Target, a thioredoxin family protein from Gammaproteobacteria: AGQPVLLDWYADWCISCKVIEHEVLNAAQVQPQLAAFKLLRFDISASNAEQRSLLDRYQLFGPPALLFFAANGSEITADRVIGEINAGEFAQILTRVRGKLGL
Starting antibody, heavy chain then light chain, each numbered sequentially from its first residue: VH: DVQLQESGPSLVKPSQTLSLTCSVTGDSITNNVWSWIRKFPGNRLEYMGYVFNRYSKNYNPSLKSRISITRDTSKNQYYLDLNSVTTEDTATYYCANGLQAYWGQGTLVTVSA VL: DIVLTQSPATLSVTPGNSVSLSCRASQSDGLPYHWYQQKSHESPRLLIKFLDILQSGIPSRFSGSGSGTDFTLSINSVETEDFGMYFCQQTENYLATFGGGTKLEIK

Predicted structure:
Amino acid sequence: AGQPVLLDWYADWCISCKVIEHEVLNAAQVQPQLAAFKLLRFDISASNAEQRSLLDRYQLFGPPALLFFAANGSEITADRVIGEINAGEFAQILTRVRGKLGL
Amino acid sequence: DVQLQESGPSLVKPSQTLSLTCSVTGDSITNNVWSWIRKFPGNRLEYMGYVFNRYSKNYNPSLKSRISITRDTSKNQYYLDLNSVTTEDTATYYCANGLQAYWGQGTLVTVSA
Amino acid sequence: DIVLTQSPATLSVTPGNSVSLSCRASQSDGLPYHWYQQKSHESPRLLIKFLDILQSGIPSRFSGSGSGTDFTLSINSVETEDFGMYFCQQTENYLATFGGGTKLEIK
């Protein structure tokens, strides 16, 4: 019982992650839709053993990745964003995910 | 157990399109990353690209103008299309899941006049 | 963009001896690398994921180490089934790059 979550897998050395932050997540067509979600970030910049184990558990190869969770904690795995995406495409995904969640 | 099997032609003429199918059994393709990798004569491996869904996909820049990777969730299959092939595209082609723990057996494709 | 250089290209070893295989990146991308084995007429087999996570079914004589741009696969007491090709791989941004490979062969 809570708010839907957008989980952002990020690292300081990840150039594509910074592009996503500046050109996708901050885009005017995206920002209003993000209000429906609690925005959380896994920072894996240190690449330590715990962070590598978390990547393995989530079946991710690294950043960038954006994962969606319903308010009950279940993941909407089919709508993961894996790798690079542009703002227009991400806005369409947000509309689709919000529709699935009744937002 | 997850199994992957490549299918398609073993011989393609230059300038044609190479089309391969990967059939996946034992798991659904909807929640994983699916890749194509090829091995050239001389044992060099090249990652060709991946597909997760309509928006999450990308290709090796050296191939980007001639490659397409698509999927059909109703058939639990994904596909490689490589346009305008040359003899330099002769290789063994593998499909693999995104974690690359499961690979197909590989299919040799020869590009020859 | 990132070039993975594996050395040596061929490594001849007597079974029972230990070896180290090198993978060097042209620049650091922050993520540790993965290692694959490929024997003749077989598909590649994942040995180690994310620097040092040994995969199920892989003998403990295999280990990985390294940091920055220099990564190493170590095989303690090489056995005859270990001969074949070894590849390192990086996977930043989900567009993987493989090294050129090291052939491990009997001396």
Every structure and every binding effect described here is computed, not measured.

A first mutant carries heavy-chain Tyr55Phe + light-chain Tyr94Trp. Heavy-chain Tyr55, in CDR-H2, lies against target Glu89, Gln92 and Ile93 and hydrogen-bonds to Gln92. Light-chain Tyr94, in CDR-L3, touches target Phe61, Gly62 and Ile82 and hydrogen-bonds to the backbone of Phe61 and Gly62. What happens to predicted binding when one hydroxyl goes and one ring grows?

Result: The pair is predicted to be beneficial and becomes the current lead. Phe55 keeps its three neighbors without the hydrogen bond. Trp94 now touches Leu60, Phe61 and Ile82 and hydrogen-bonds to the backbone of Gly62 and Pro64. The larger aromatic surface probably suits this mostly nonpolar patch, though the two substitutions are not tested apart.

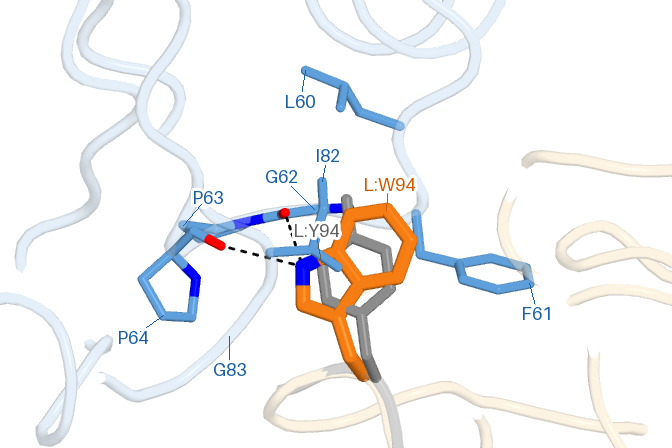
Light-chain Tyr94Trp near target Leu60, Phe61, Gly62 and Ile82, with the old side chain gray, the new one orange and the target's residues blue. Throughout, dashed lines are the polar contacts of just the one model drawn; the discussion ignores those that don't recur across predictions.

The next mutant combines heavy-chain Phe52Val + light-chain Phe50Leu + light-chain Leu51Ile. Heavy-chain Phe52 (CDR-H2) covers target Ala78, Arg80 and Ile82. In CDR-L2, light-chain Phe50 touches Arg52, Leu55, Asp56 and Phe61, and its backbone hydrogen-bonds to Arg52; Leu51 also touches Arg52. Can smaller or reshaped nonpolar side chains do the same work?

Result: This mutant is expected to be a weaker binder, so the current lead stays. Val52 reaches only Ile82, while Leu50 and Ile51 keep the contacts of the residues they replace. The lost coverage by the smaller valine is a likely factor, but not an isolated one.

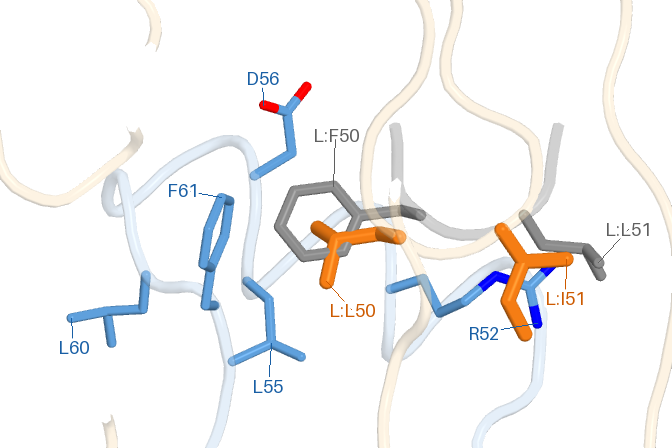
Light-chain Phe50Leu and Leu51Ile near target Arg52, Leu55, Asp56, Leu60 and Phe61.

Now take heavy-chain Val33Phe + heavy-chain Asn53Asp + light-chain Lys49Tyr. Val33 (CDR-H1) touches target Ile82, Asn53 (CDR-H2) hydrogen-bonds to the backbone of Ala78, and light-chain Lys49, a framework residue, forms a salt bridge with Asp56. Does the interface absorb all three?

Result: The combination is strongly disfavored by the calculation, and the current lead is unchanged. The model cannot place this mutant reliably, so there are no new contacts to interpret and the cause stays open.

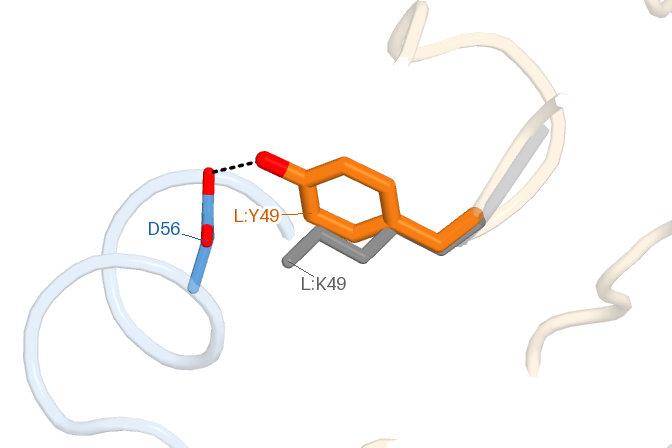
Light-chain Lys49Tyr near target Asp56.

Consider heavy-chain Phe52Lys + heavy-chain Phe55Val + light-chain Phe50Leu. Phe52 still covers target Ala78, Arg80 and Ile82; Phe55 lies on Glu89, Gln92 and Ile93; light-chain Phe50 spans Arg52, Leu55, Asp56 and Phe61. What does trading two heavy-chain rings for a charge and a small side chain do?

Result: The predicted effect is negative, and the current lead stands. Lys52 hydrogen-bonds to the backbone of Thr77 and keeps Ile82, but leaves Ala78 and Arg80. Val55 touches Ile85, Glu89 and Ile93, and Leu50 keeps its predecessor's contacts. A positive lysine may be poorly suited to a site beside Arg80, though the three changes are not separated.

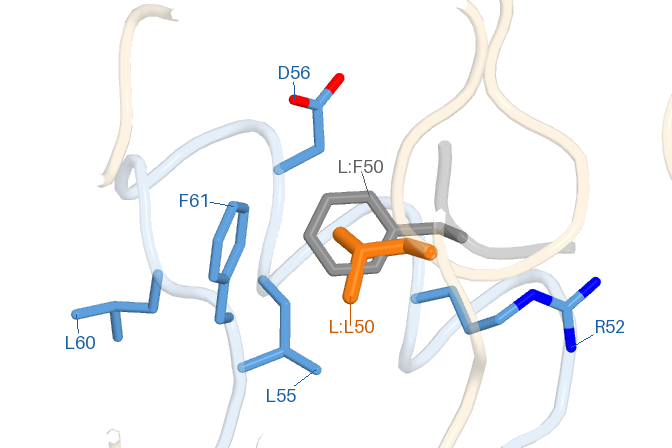
Light-chain Phe50Leu near target Arg52, Leu55, Asp56, Leu60 and Phe61.

Another mutant brings heavy-chain Arg54Glu + heavy-chain Gln100Leu + light-chain Ile53Met. Arg54 (CDR-H2) hydrogen-bonds to target Gln92, Gln100 (CDR-H3) touches Phe61, and light-chain Ile53 (CDR-L2) touches Asp56. How does reversing a charge at the edge play out?

Result: It is expected to be a stronger binder and becomes the current lead. Glu54 forms a salt bridge with target Arg96, Leu100 still touches Phe61, and Met53 reaches Ser53 as well as Asp56. Opposite charges at Glu54 and Arg96 offer a plausible reason, without showing how much each substitution adds.

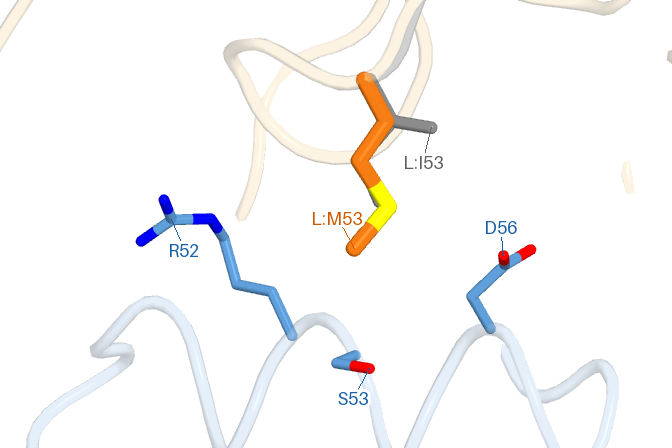
Light-chain Ile53Met near target Arg52, Ser53 and Asp56.

What if that glutamate loses its charge? The mutant is heavy-chain Glu54Gln + light-chain Met53Tyr + light-chain Thr91Pro. Glu54 pairs with target Arg96, Met53 touches Ser53 and Asp56, and Thr91 (CDR-L3) touches Phe61.

Result: The trio is predicted to be deleterious; the current lead remains. Gln54 only hydrogen-bonds to Arg96. Tyr53 touches Arg52 and hydrogen-bonds to Asp56, and Pro91 stays on Phe61. Elsewhere, the hydrogen bond from the backbone of light-chain Gly30 to Ser47 disappears. Losing the salt bridge may contribute, since glutamine is neutral.

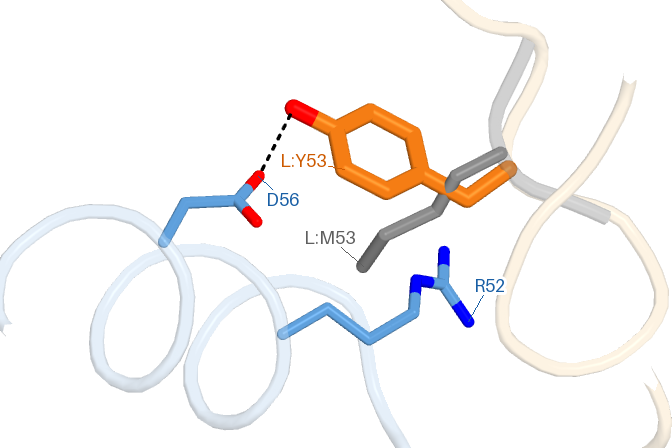
Light-chain Met53Tyr near target Arg52 and Asp56, with the old binder laid onto the new pose.

Next come heavy-chain Asn31Ser + heavy-chain Phe55Gln + light-chain Phe50Tyr. Asn31 (CDR-H1) touches target Thr77 and hydrogen-bonds to the backbone of Ala78; Phe55 lies on Glu89, Gln92 and Ile93; light-chain Phe50 bridges Arg52, Leu55, Asp56 and Phe61. Do three more polar side chains help or hurt?

Result: Neither, by this prediction: the effect is neutral, and the current lead is kept. Ser31 preserves both contacts. Gln55 hydrogen-bonds to Gln92 and Arg96, while neighboring Glu54 loses its salt bridge. Tyr50 leaves Phe61 but hydrogen-bonds to the backbone of Leu60. Gains and losses may roughly cancel.

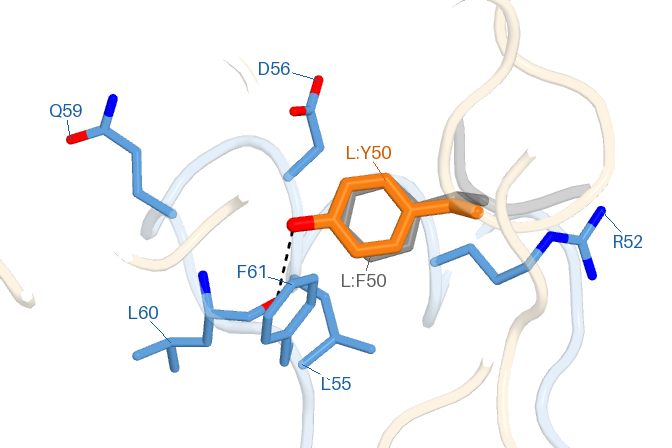
Light-chain Phe50Tyr near target Arg52, Leu55, Asp56, Leu60 and Phe61.

A further mutant has heavy-chain Gly98Met + light-chain Tyr33Val + light-chain Glu92Gly. Gly98 (CDR-H3) only grazes target Phe61, and light-chain Tyr33 (CDR-L1) and Glu92 (CDR-L3) have no lasting contact with the target. Can such quiet positions matter?

Result: The calculation favors this mutant, which becomes the current lead. Met98 now rests against Phe61, although heavy-chain Leu100 lets go of it. Val33 and Gly92 still make no steady contact. Methionine's added nonpolar surface beside an aromatic ring is a reasonable explanation; what the light-chain changes contribute is not visible.

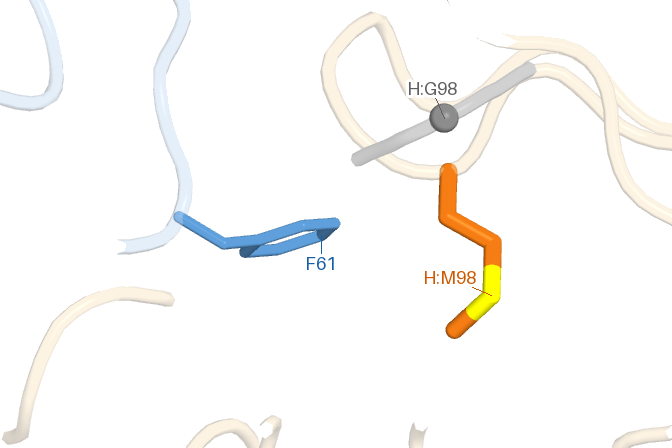
Heavy-chain Gly98Met near target Phe61, with the old binder laid onto the new pose.

Suppose the light chain alone changes: Asp29Asn + Thr91Ser + Gly92Ile. Asp29 (CDR-L1) skims target Trp13, Thr91 touches Phe61, and Gly92 has no steady contact. Is there much to lose?

Result: The mutant is predicted to be neutral, and the current lead holds. Asn29 still skims Trp13, Ser91 still touches Phe61, and Ile92 finds no steady partner. The near-identical local contacts fit the unchanged prediction.

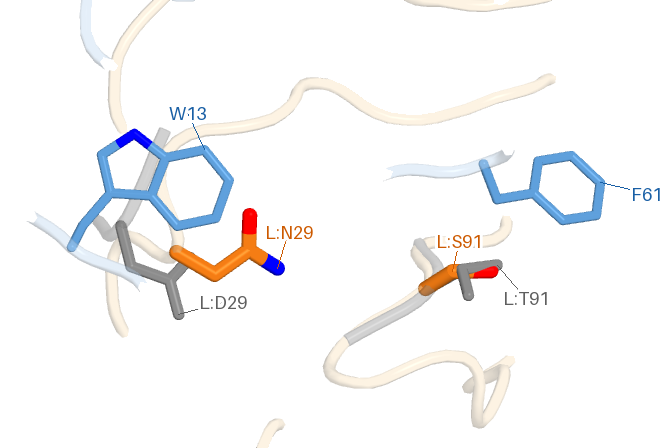
Light-chain Thr91Ser and Asp29Asn near target Phe61 and Trp13.

The following mutant joins heavy-chain Tyr50Phe + light-chain Gly30Asn + light-chain Thr91Leu. Heavy-chain Tyr50 (CDR-H2) touches target Ile82 and hydrogen-bonds to its backbone. Light-chain Gly30 hydrogen-bonds to Ser47 through its own backbone, and Thr91 touches Phe61. How much rides on these features?

Result: A great deal, it seems: the mutant is expected to be a much weaker binder, and the current lead stays. Phe50 keeps Ile82 but not the hydrogen bond, while Asn30 and Leu91 retain the listed contacts. The missing tyrosine hydroxyl is the clearest local loss, yet the larger side chains may also matter.

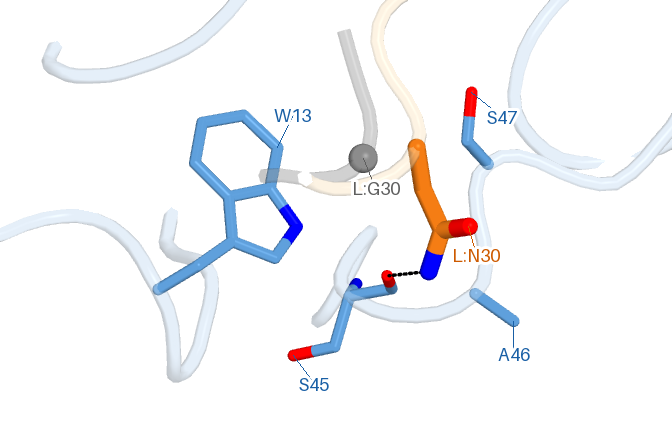
Light-chain Gly30Asn near target Trp13, Ser45, Ala46 and Ser47.

Would a bigger ring serve better at heavy-chain position 52? This mutant is heavy-chain Phe52Trp + light-chain Phe50Met. Phe52 covers target Ala78, Arg80 and Ile82; light-chain Phe50 touches Arg52, Leu55, Asp56 and Phe61.

Result: The predicted effect is negative, leaving the current lead in place. Trp52 touches Thr77, Arg80 and Ile82 and hydrogen-bonds to the backbone of Thr77 and Ala78. Met50 loses Asp56 but keeps its other contacts. These contacts do not plainly explain the decline.

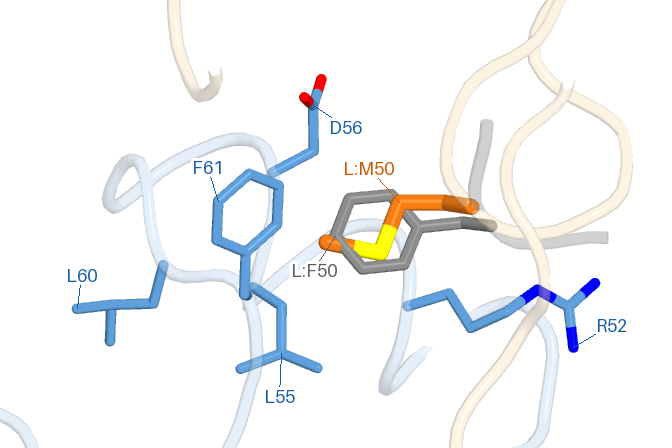
Light-chain Phe50Met near target Arg52, Leu55, Asp56, Leu60 and Phe61.

Here the mutant is heavy-chain Tyr50Ile + light-chain Thr91Leu + light-chain Asn93Ser. Tyr50 touches Ile82 and hydrogen-bonds to its backbone, Thr91 touches Phe61, and Asn93 (CDR-L3) hydrogen-bonds to target Ser16 and Glu84. Can simpler side chains hold on?

Result: The mutant is strongly disfavored by the calculation, and the current lead is retained. Ile50 has no steady contact, Ser93 keeps Ser16 but not Glu84, and Leu91 stays on Phe61. Isoleucine's side chain cannot replace tyrosine's hydrogen bond, a probable part of the loss.

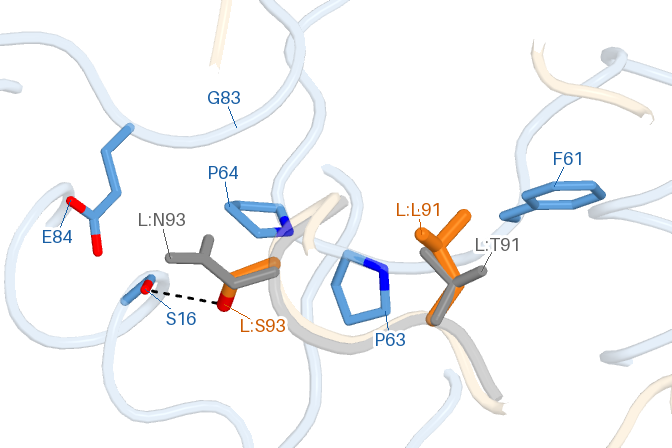
Light-chain Asn93Ser and Thr91Leu near target Ser16, Glu84 and Phe61.

Now two heavy-chain substitutions: Thr30Val + Phe55Glu. Thr30 (CDR-H1) grazes target Ala78, and Phe55 lies on Glu89, Gln92 and Ile93. Does a second acid beside Glu54 pay off?

Result: The predicted effect is neutral, and the current lead does not change. Glu55 hydrogen-bonds to Gln92 and forms a salt bridge with Arg96, but Glu54 loses its own. Val30 still grazes Ala78. One acid appears simply to take over the other's partner.

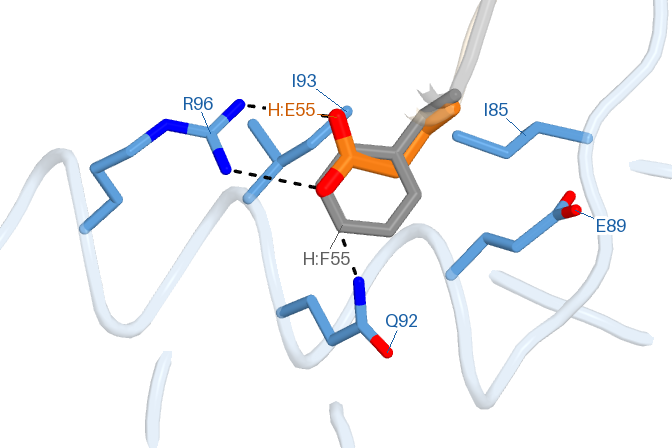
Heavy-chain Phe55Glu near target Glu89, Gln92, Ile93 and Arg96.

What follows from light-chain Leu31Tyr + Met53His + Trp94Leu? Leu31 (CDR-L1) touches target Trp13; Met53 touches Arg52, Ser53 and Asp56; Trp94 touches Leu60, Phe61, Ile82 and Gly83 and hydrogen-bonds to the backbone of Gly62 and Pro64.

Result: A much weaker binder is expected, so the current lead stays. Tyr31 adds Pro63, and His53 hydrogen-bonds to Ser53 but leaves Asp56. Leu94 touches only Gly62 and Ile82. Its side chain cannot hydrogen-bond and is smaller than tryptophan's, which may account for part of the drop.

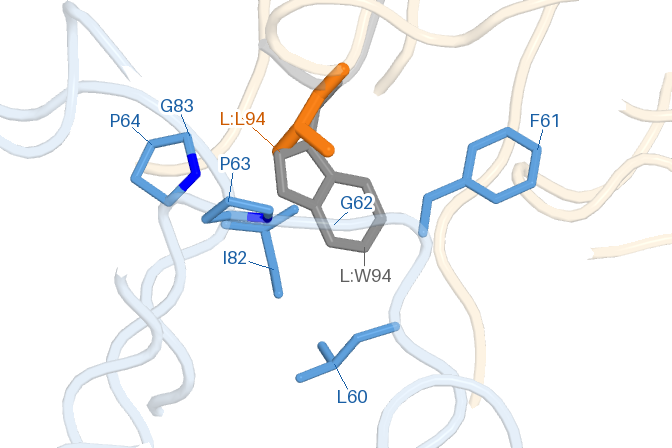
Light-chain Trp94Leu near target Leu60, Phe61, Gly62, Pro64, Ile82 and Gly83.

One more light-chain pair is Gly30Gln + Lys49Tyr. Gly30 hydrogen-bonds to target Ser47 through its backbone, and Lys49 forms a salt bridge with Asp56. Can tyrosine stand in for lysine here?

Result: The pair is predicted to be strongly deleterious, and the current lead survives. Gln30 merely grazes Trp13 and Ser47, without the hydrogen bond. Tyr49 touches Asp56 and hydrogen-bonds to it, but a neutral side chain cannot restore the salt bridge, which may be one reason for the loss.

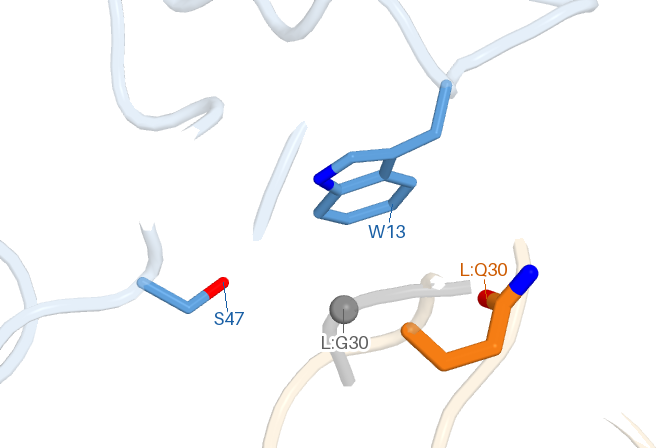
Light-chain Gly30Gln near target Trp13 and Ser47.

The best design overall is therefore the mutant that introduced heavy-chain Gly98Met, together with the substitutions it inherited. It is predicted to bind far more strongly than the starting antibody.
Final antibody, heavy chain then light chain: VH: DVQLQESGPSLVKPSQTLSLTCSVTGDSITNNVWSWIRKFPGNRLEYMGYVFNEFSKNYNPSLKSRISITRDTSKNQYYLDLNSVTTEDTATYYCANMLLAYWGQGTLVTVSA VL: DIVLTQSPATLSVTPGNSVSLSCRASQSDGLPVHWYQQKSHESPRLLIKFLDMLQSGIPSRFSGSGSGTDFTLSINSVETEDFGMYFCQQTGNWLATFGGGTKLEIK

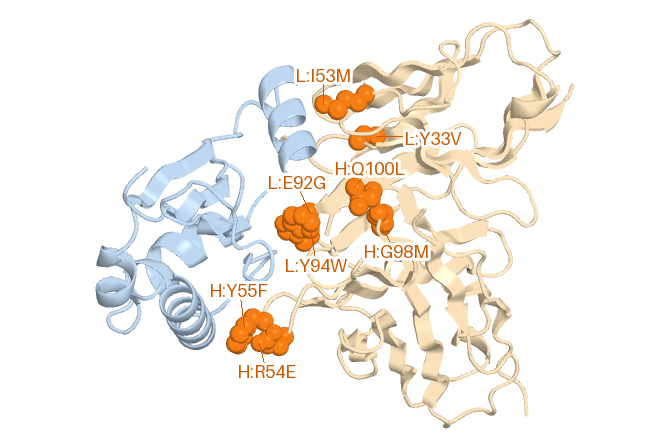
The whole final complex, with the target pale blue, the binder pale orange and the side chains that differ from the start shown as orange spheres.

What does this target want from a binder? Around target Phe61 and Ile82, the predictions favor broad nonpolar contact: light-chain Trp94, and heavy-chain Met98 on Phe61. They also favor keeping heavy-chain Tyr50, which adds a hydrogen bond to Ile82's backbone, and a small light-chain residue 91. Serine is tolerated there, but both losses at Tyr50 also carry Thr91Leu, so the blame is shared.

Heavy-chain Phe52 is best left alone: valine, lysine and tryptophan all accompany losses. Light-chain Phe50 changes each time too, yet tyrosine there is neutral when Phe52 is intact.

Charge matters at the edges. Light-chain Lys49 suits target Asp56, and both mutants with tyrosine there fall sharply. An acid at heavy-chain 54 or 55 can pair with Arg96, but two acids bring no predicted gain. Heavy-chain 55 accepts phenylalanine, glutamine or glutamate. At light-chain 53, methionine is favored over the tyrosine and histidine tried, with other changes present. Light-chain Gly30 is also worth keeping, since both larger replacements appear in strongly disfavored mutants.